# A nanobody against a bacterial UPF0033 domain

The nanobody covered a surface of a bacterial UPF0033 domain-containing protein made up of strands, one face of a helix and neighbouring loops. Tyrosines and aliphatic side chains lay there among several acidic residues.

Target sequence: MTAQTDPQLDTANITPDYNLEIFGESCPYPAVATLEAMESLKKGEILEVVTDCGQSINNIPPDARNHGYTMLSIEQNGPHIRYLIRR

Starting nanobody: QVQLQESGGGLVQAGGSLRLSCTTSGRTRNIKTESWFRQAPGEEREFVGAIESSSGSTYYADSVKGRFTISRDNAKNTFYLQMNSLKTEDTAVYYCAATYLRNVYESDRMLYWGQGTQVTVSS

In silico complex, binder last:
Amino acid sequence: MTAQTDPQLDTANITPDYNLEIFGESCPYPAVATLEAMESLKKGEILEVVTDCGQSINNIPPDARNHGYTMLSIEQNGPHIRYLIRR
Amino acid sequence: QVQLQESGGGLVQAGGSLRLSCTTSGRTRNIKTESWFRQAPGEEREFVGAIESSSGSTYYADSVKGRFTISRDNAKNTFYLQMNSLKTEDTAVYYCAATYLRNVYESDRMLYWGQGTQVTVSS
Repeated sequence: MTAQTDPQLDTANITPDYNLEIFGESCPYPAVATLEAMESLKKGEILEVVTDCGQSINNIPPDARNHGYTMLSIEQNGPHIRYLIRR
Repeated sequence: QVQLQESGGGLVQAGGSLRLSCTTSGRTRNIKTESWFRQAPGEEREFVGAIESSSGSTYYADSVKGRFTISRDNAKNTFYLQMNSLKTEDTAVYYCAATYLRNVYESDRMLYWGQGTQVTVSS
């Protein structure tokens, strides 16, 4: 069931083009790695980022906004945060 | 944040073998794909093969499949390209590369590059 998915946003049906997992690193490294990976994407491609750095919420979303990327979703599952970011 | 250094290039006769090494250092924990590329003079950089760091799965360009093998030594942070049955068309500068993205093989997806090592295959 995808009843909570905004049809206009439809994040539950988004298949990211690439996946980045960053675990065991201190902040702000997950944000640095995310920006580096986003630079390698083409316009419209979507990167999934999963990290165990809770402070990334203070870096990754502002970085995406400052670079003109679209934050499609942010999901927190216990110690993990999952971002979907479109170039 | 990650440095790559190739070694092992040189001159070899056709039919021969050569092993290239790429030593990775720095913040290597989250590297997911490690690759070899090559570039002959006047040509675009060409994918040779890759290894996924966690699974050890390998993927090769059709032109080298069956002749080249990629392996990794996790203790040394080094991955290798074993080149067998070399042909003159294998002559190129070989580059190692790495990225945080899984299962990617395009050069514009790589985040870190070595400086290159020359392989020359003579007849």

Every structure and every effect on binding described here was computed, and none was measured in an experiment. Numbering is sequential along each chain, with no antibody scheme, and residues belong to the nanobody unless marked as the target's. Each round altered the best design so far, called the reference, and was compared with it.

## CDR3 across the strand and helix

Round 1 combined Y100L+R102P in CDR3 and ranked about the same, leaving the reference unchanged. Y100 had rested on target L20 and A33 and hydrogen-bonded to target Y29, whereas leucine lay against target A33 and E36. Proline gave up the salt bridge to target E21. Neither polar contact seemed indispensable, although the changes could have offset each other.

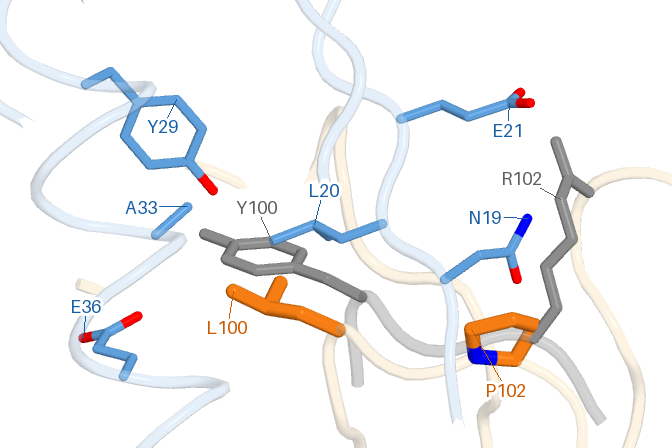
Y100L+R102P near target L20, E21, Y29 and A33, with old side chains gray, new ones orange and target residues blue. In every panel, a dashed line is a polar contact in that particular model; the description keeps to bonds found in a majority of the models.

Round 2, R29P+Y100F, ranked worse. R29 in CDR1 had bonded to the backbone of target G24 and paired with target E25. Proline cannot form that charge pair, and phenylalanine lacks tyrosine's hydroxyl, but the variant could not be placed reliably, so the cause remained uncertain.

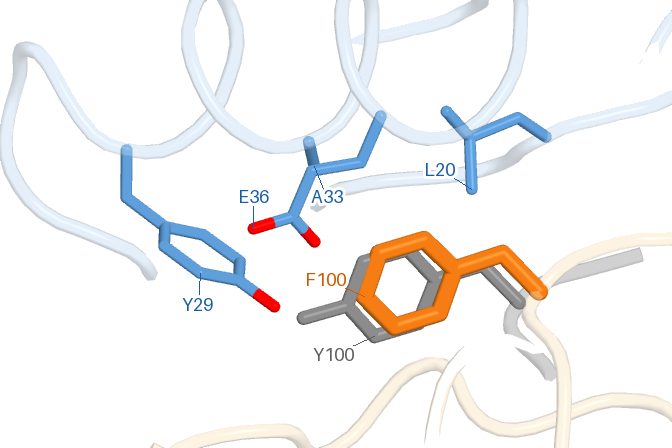
Y100F beside target L20, Y29, A33 and E36.

In round 3, L101V+R102Y+L111H was predicted to destabilize the complex greatly. The original residues had met target Y18, E21 and E36, respectively. No dependable pose emerged, though shortening one leucine, making another position polar and removing a charge plausibly disturbed much of CDR3's footing.

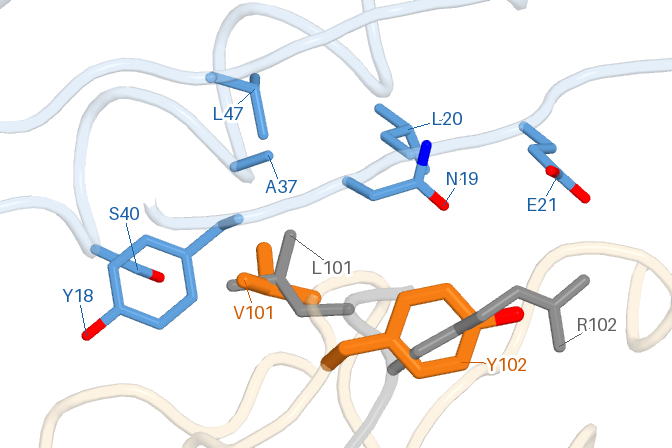
L101V+R102Y with target Y18, N19, L20 and E21.

## CDR1, CDR3 and the target's glutamates

R27F+D108W, in round 4, was expected to hurt badly. R27 in CDR1 had formed a salt bridge with target E25 and leaned on target Y29, while D108 in CDR3 only grazed target S40 and K42. The new contacts were unresolved; either the lost charge pair or the added bulk could have been responsible.

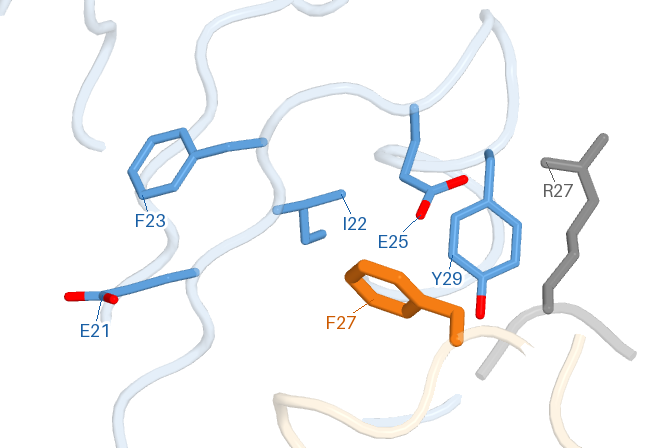
R27F near target F23, E25 and Y29.

Round 5 tried R102Y+R109H, which ranked far worse. R109 in CDR3 had lain against target Y18, hydrogen-bonded to it and to the backbone of target S40, and paired with target E45. Histidine is shorter and mostly neutral, so it probably could not span these partners, although there was no trustworthy structure to check.

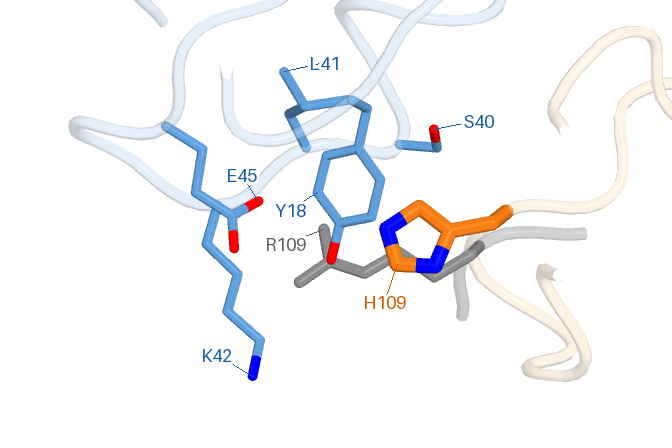
R109H among target Y18, S40, K42 and E45.

For round 6, N30D+R102D+R109G, the prediction was strong destabilization. N30 in CDR1 had touched target I22 and hydrogen-bonded to target E25. The pose was uncertain, but aspartates near target E25 and E21 would invite repulsion, and glycine has no side chain to offer target E45.

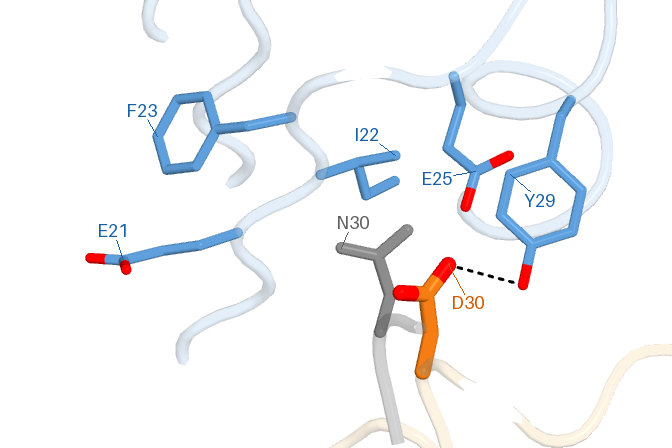
N30D beside target E21, I22 and E25.

Round 7 paired R27W+R109S and ranked far below the reference. It removed the arginines that had paired with target E25 and E45, and yielded no reliable geometry. Tryptophan offers surface and serine a hydroxyl, but neither replaces a positive charge.

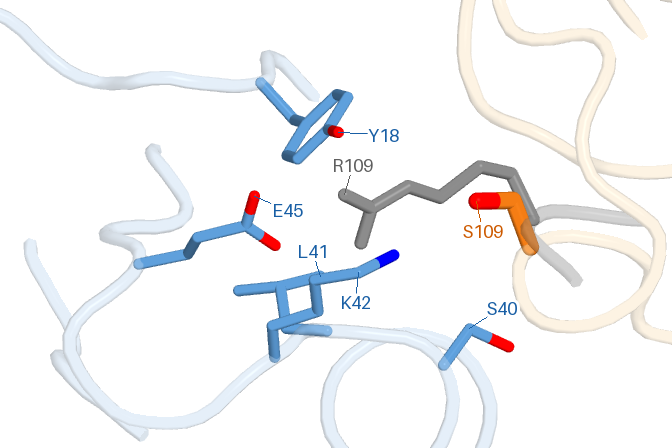
R109S with target Y18, S40 and E45.

## Along the helix face

R27Y+Y100W, in round 8, was expected to hurt considerably. Tyrosine could not keep R27's salt bridge to target E25, and tryptophan may have crowded the space Y100 occupied by target L20 and A33. With the variant's placement unsettled, both explanations were conjecture.

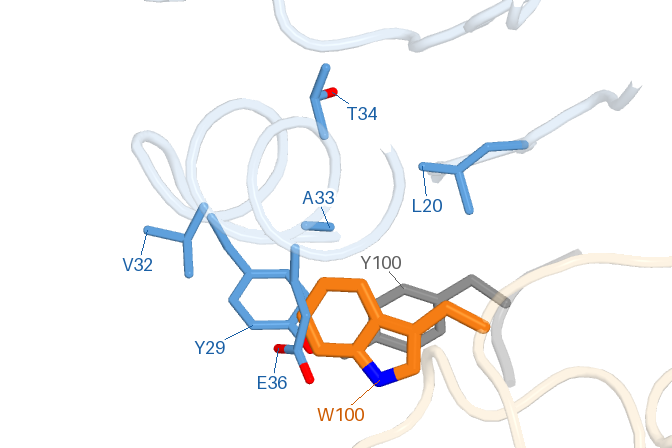
Y100W near target L20, Y29, A33 and E36.

Round 9, Y100L+L111M, ranked better and became the reference. L100 kept only the contact with target L20, while M111 reached target A37 as well as E36. Framework Q1 gained contacts with target V32 and E36, and R102 formed a backbone hydrogen bond with target N19, although R29 lost its salt bridge. Flexible methionine may have fitted the helix better, but round 1 had paired Y100L with another change, so neither effect was isolated.

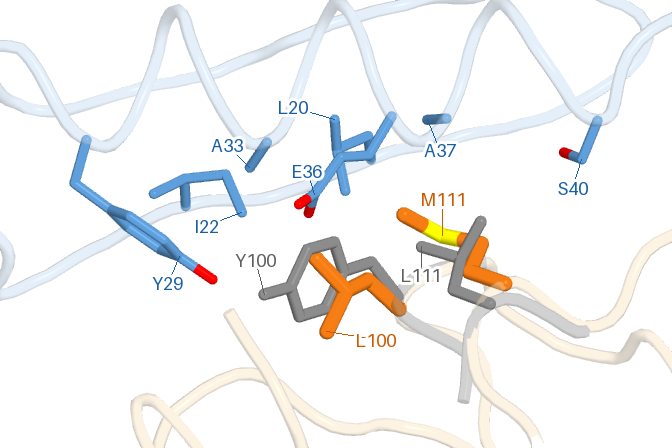
Y100L+L111M against target L20, A33, E36 and A37.

In round 10, L100H+N103G+S107E was predicted to be strongly destabilizing. Of these CDR3 residues, only L100 had a steady partner, target L20. No pose could be trusted, but a polar ring may have suited that greasy spot poorly, and glycine may have loosened the loop.

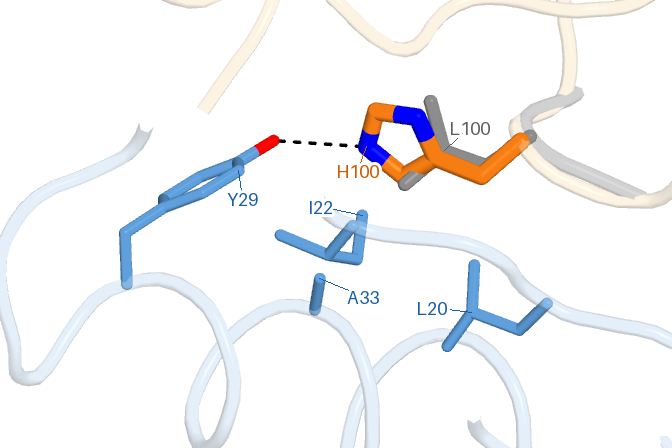
L100H beside target L20, I22, Y29 and A33.

## The strand and its flanking loops

Round 11 introduced S53R+Y105K+E106D, which was expected to help, and all three were carried forward. Y105 had lacked a steady partner, whereas K105 lay against target D17 and formed a salt bridge with it. Nearby, V104 gained a backbone hydrogen bond to the same residue. Positions 53 in CDR2 and 106 in CDR3 made no lasting contact before or after. The new charge pair offered a plausible explanation, though it was never tested alone.

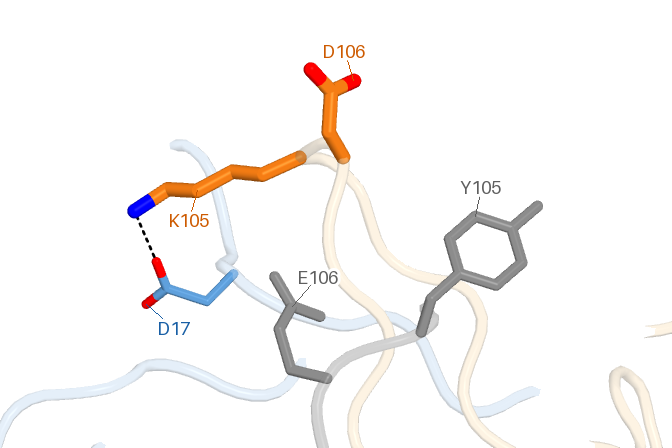
Y105K+E106D near target D17, with the old binder laid onto the new pose.

With R27S+V104P+M110V, round 12 ranked far worse. R27 had paired with target E25, V104 had lain along target P16, D17 and Y18, and M110 had merely brushed target S40. The new arrangement was uncertain, but serine lacks the charge, and proline restricts the backbone and cannot donate a hydrogen bond.

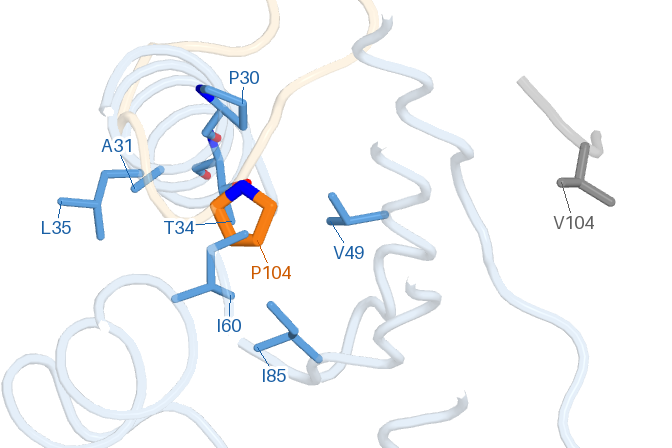
V104P laid onto the earlier design's pose, with target P30, A31, T34 and L35.

Round 13, R102K+S107R+R109W, was predicted to destabilize the complex severely. R102 had bonded to target N19 through its backbone, and S107 had scarcely reached target Y18. R109 had fitted among target Y18, S40 and K42 while pairing with target E45. Tryptophan could not reproduce that pairing, although the lack of a firm pose left the cause open.

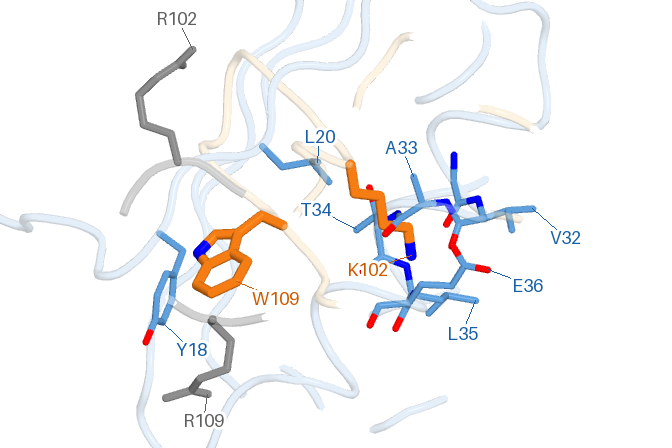
R109W+R102K laid onto the earlier design's pose, with target Y18, L20, A33 and E36.

L100Y+R102D+R109Q ranked worse in round 14. The restored tyrosine touched target A33 as well as L20, but D102 lost the backbone bond to target N19. Q109 only skimmed target Y18 and S40, with no salt bridge to target E45. New hydrogen bonds from K32 to target N19 apparently did not compensate.

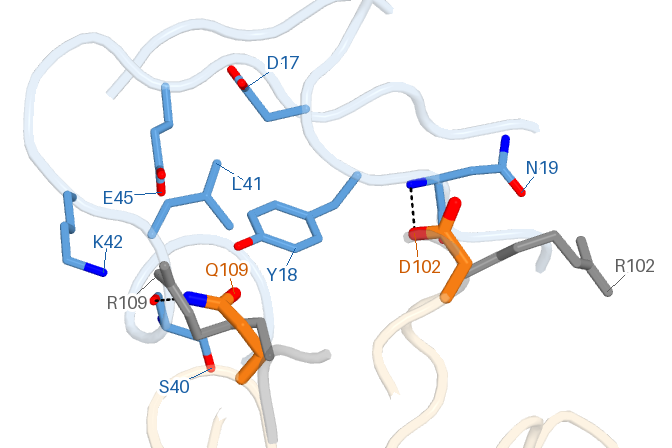
R109Q+R102D with target Y18, N19, S40 and E45.

In round 15, N30L+S107G was predicted to stabilize the complex and became the reference. L30 kept the contact with target I22 but gave up the hydrogen bond to target E25, and G107 made no steady contact. R29 gained a hydrogen bond to the backbone of target F23 and N103 one to target N19, while V104 lost its hold on target D17. Leucine may have suited the target's isoleucine better, or glycine may have let CDR3 resettle.

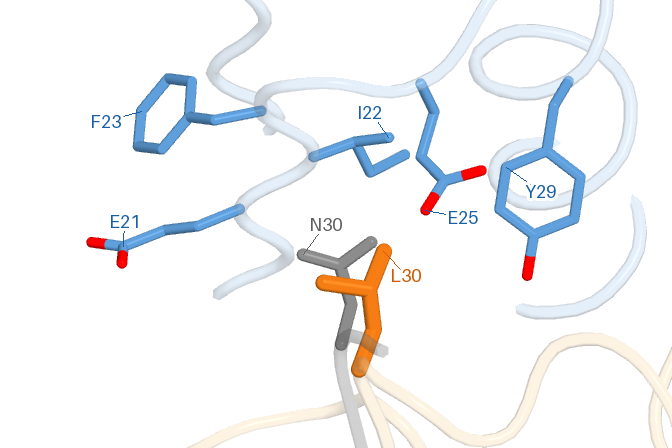
N30L beside target I22, F23 and E25.

Round 16, R29M+L101H+R102K, was expected to hurt greatly. In the reference, R29 and R102 formed salt bridges with target E25 and E21, and L101 rested on target Y18 and L20. The variant had no dependable pose. Methionine removed a charge, histidine made a hydrophobic contact polar and lysine shortened a charged side chain, and any of these could have mattered.

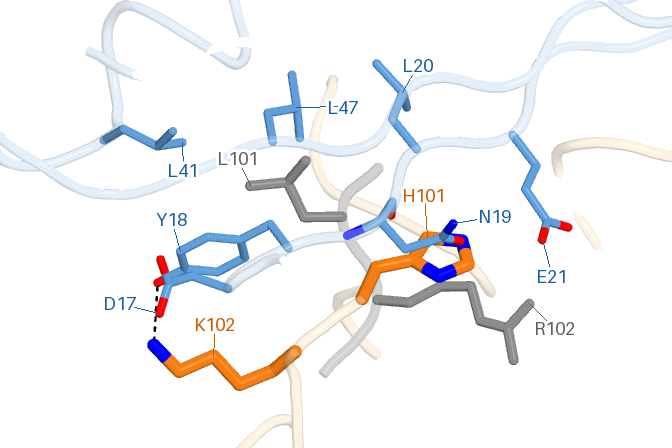
L101H+R102K near target Y18, N19, L20 and E21.

## The whole interface

The best design came from round 15 and ranked far better than the start. It carried N30L+S53R+Y100L+Y105K+E106D+S107G+L111M.

Final nanobody: QVQLQESGGGLVQAGGSLRLSCTTSGRTRLIKTESWFRQAPGEEREFVGAIERSSGSTYYADSVKGRFTISRDNAKNTFYLQMNSLKTEDTAVYYCAATLLRNVKDGDRMMYWGQGTQVTVSS

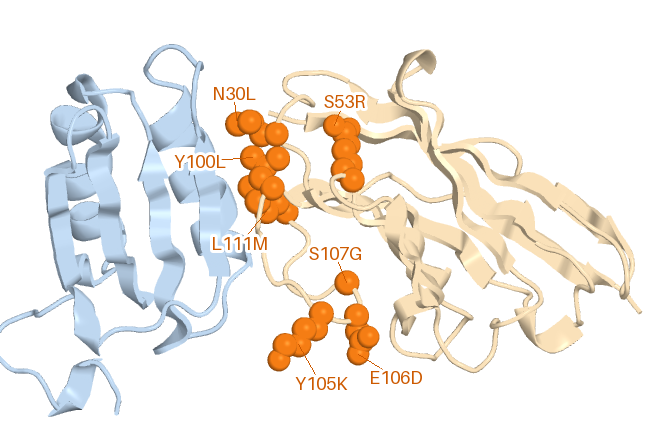
The final complex, with the target pale blue, the binder pale orange and side chains that differ from the start as orange spheres.

The predictions favored positive side chains facing the target's acids: R27 and R29 at target E25, R109 at target E45, and R102 at target E21, although one variant lost R102 without penalty. K105 arrived in a favorable round, but its salt bridge was not among the final contacts. Aliphatic side chains were favored in between, with L30 on target I22, L100 and L101 around target L20, V104 on target Y18 and M111 on the helix. Hydrogen bonds to target Y18, N19 and E36 completed the modelled interface.

Because changes always came in groups, the preference at any one position remained an inference. The predictions argued against replacing R27, R29 or R109, placing aspartate at 30 or 102, putting histidine at 100, 101 or 111, and introducing tryptophan at 100 or proline at 104.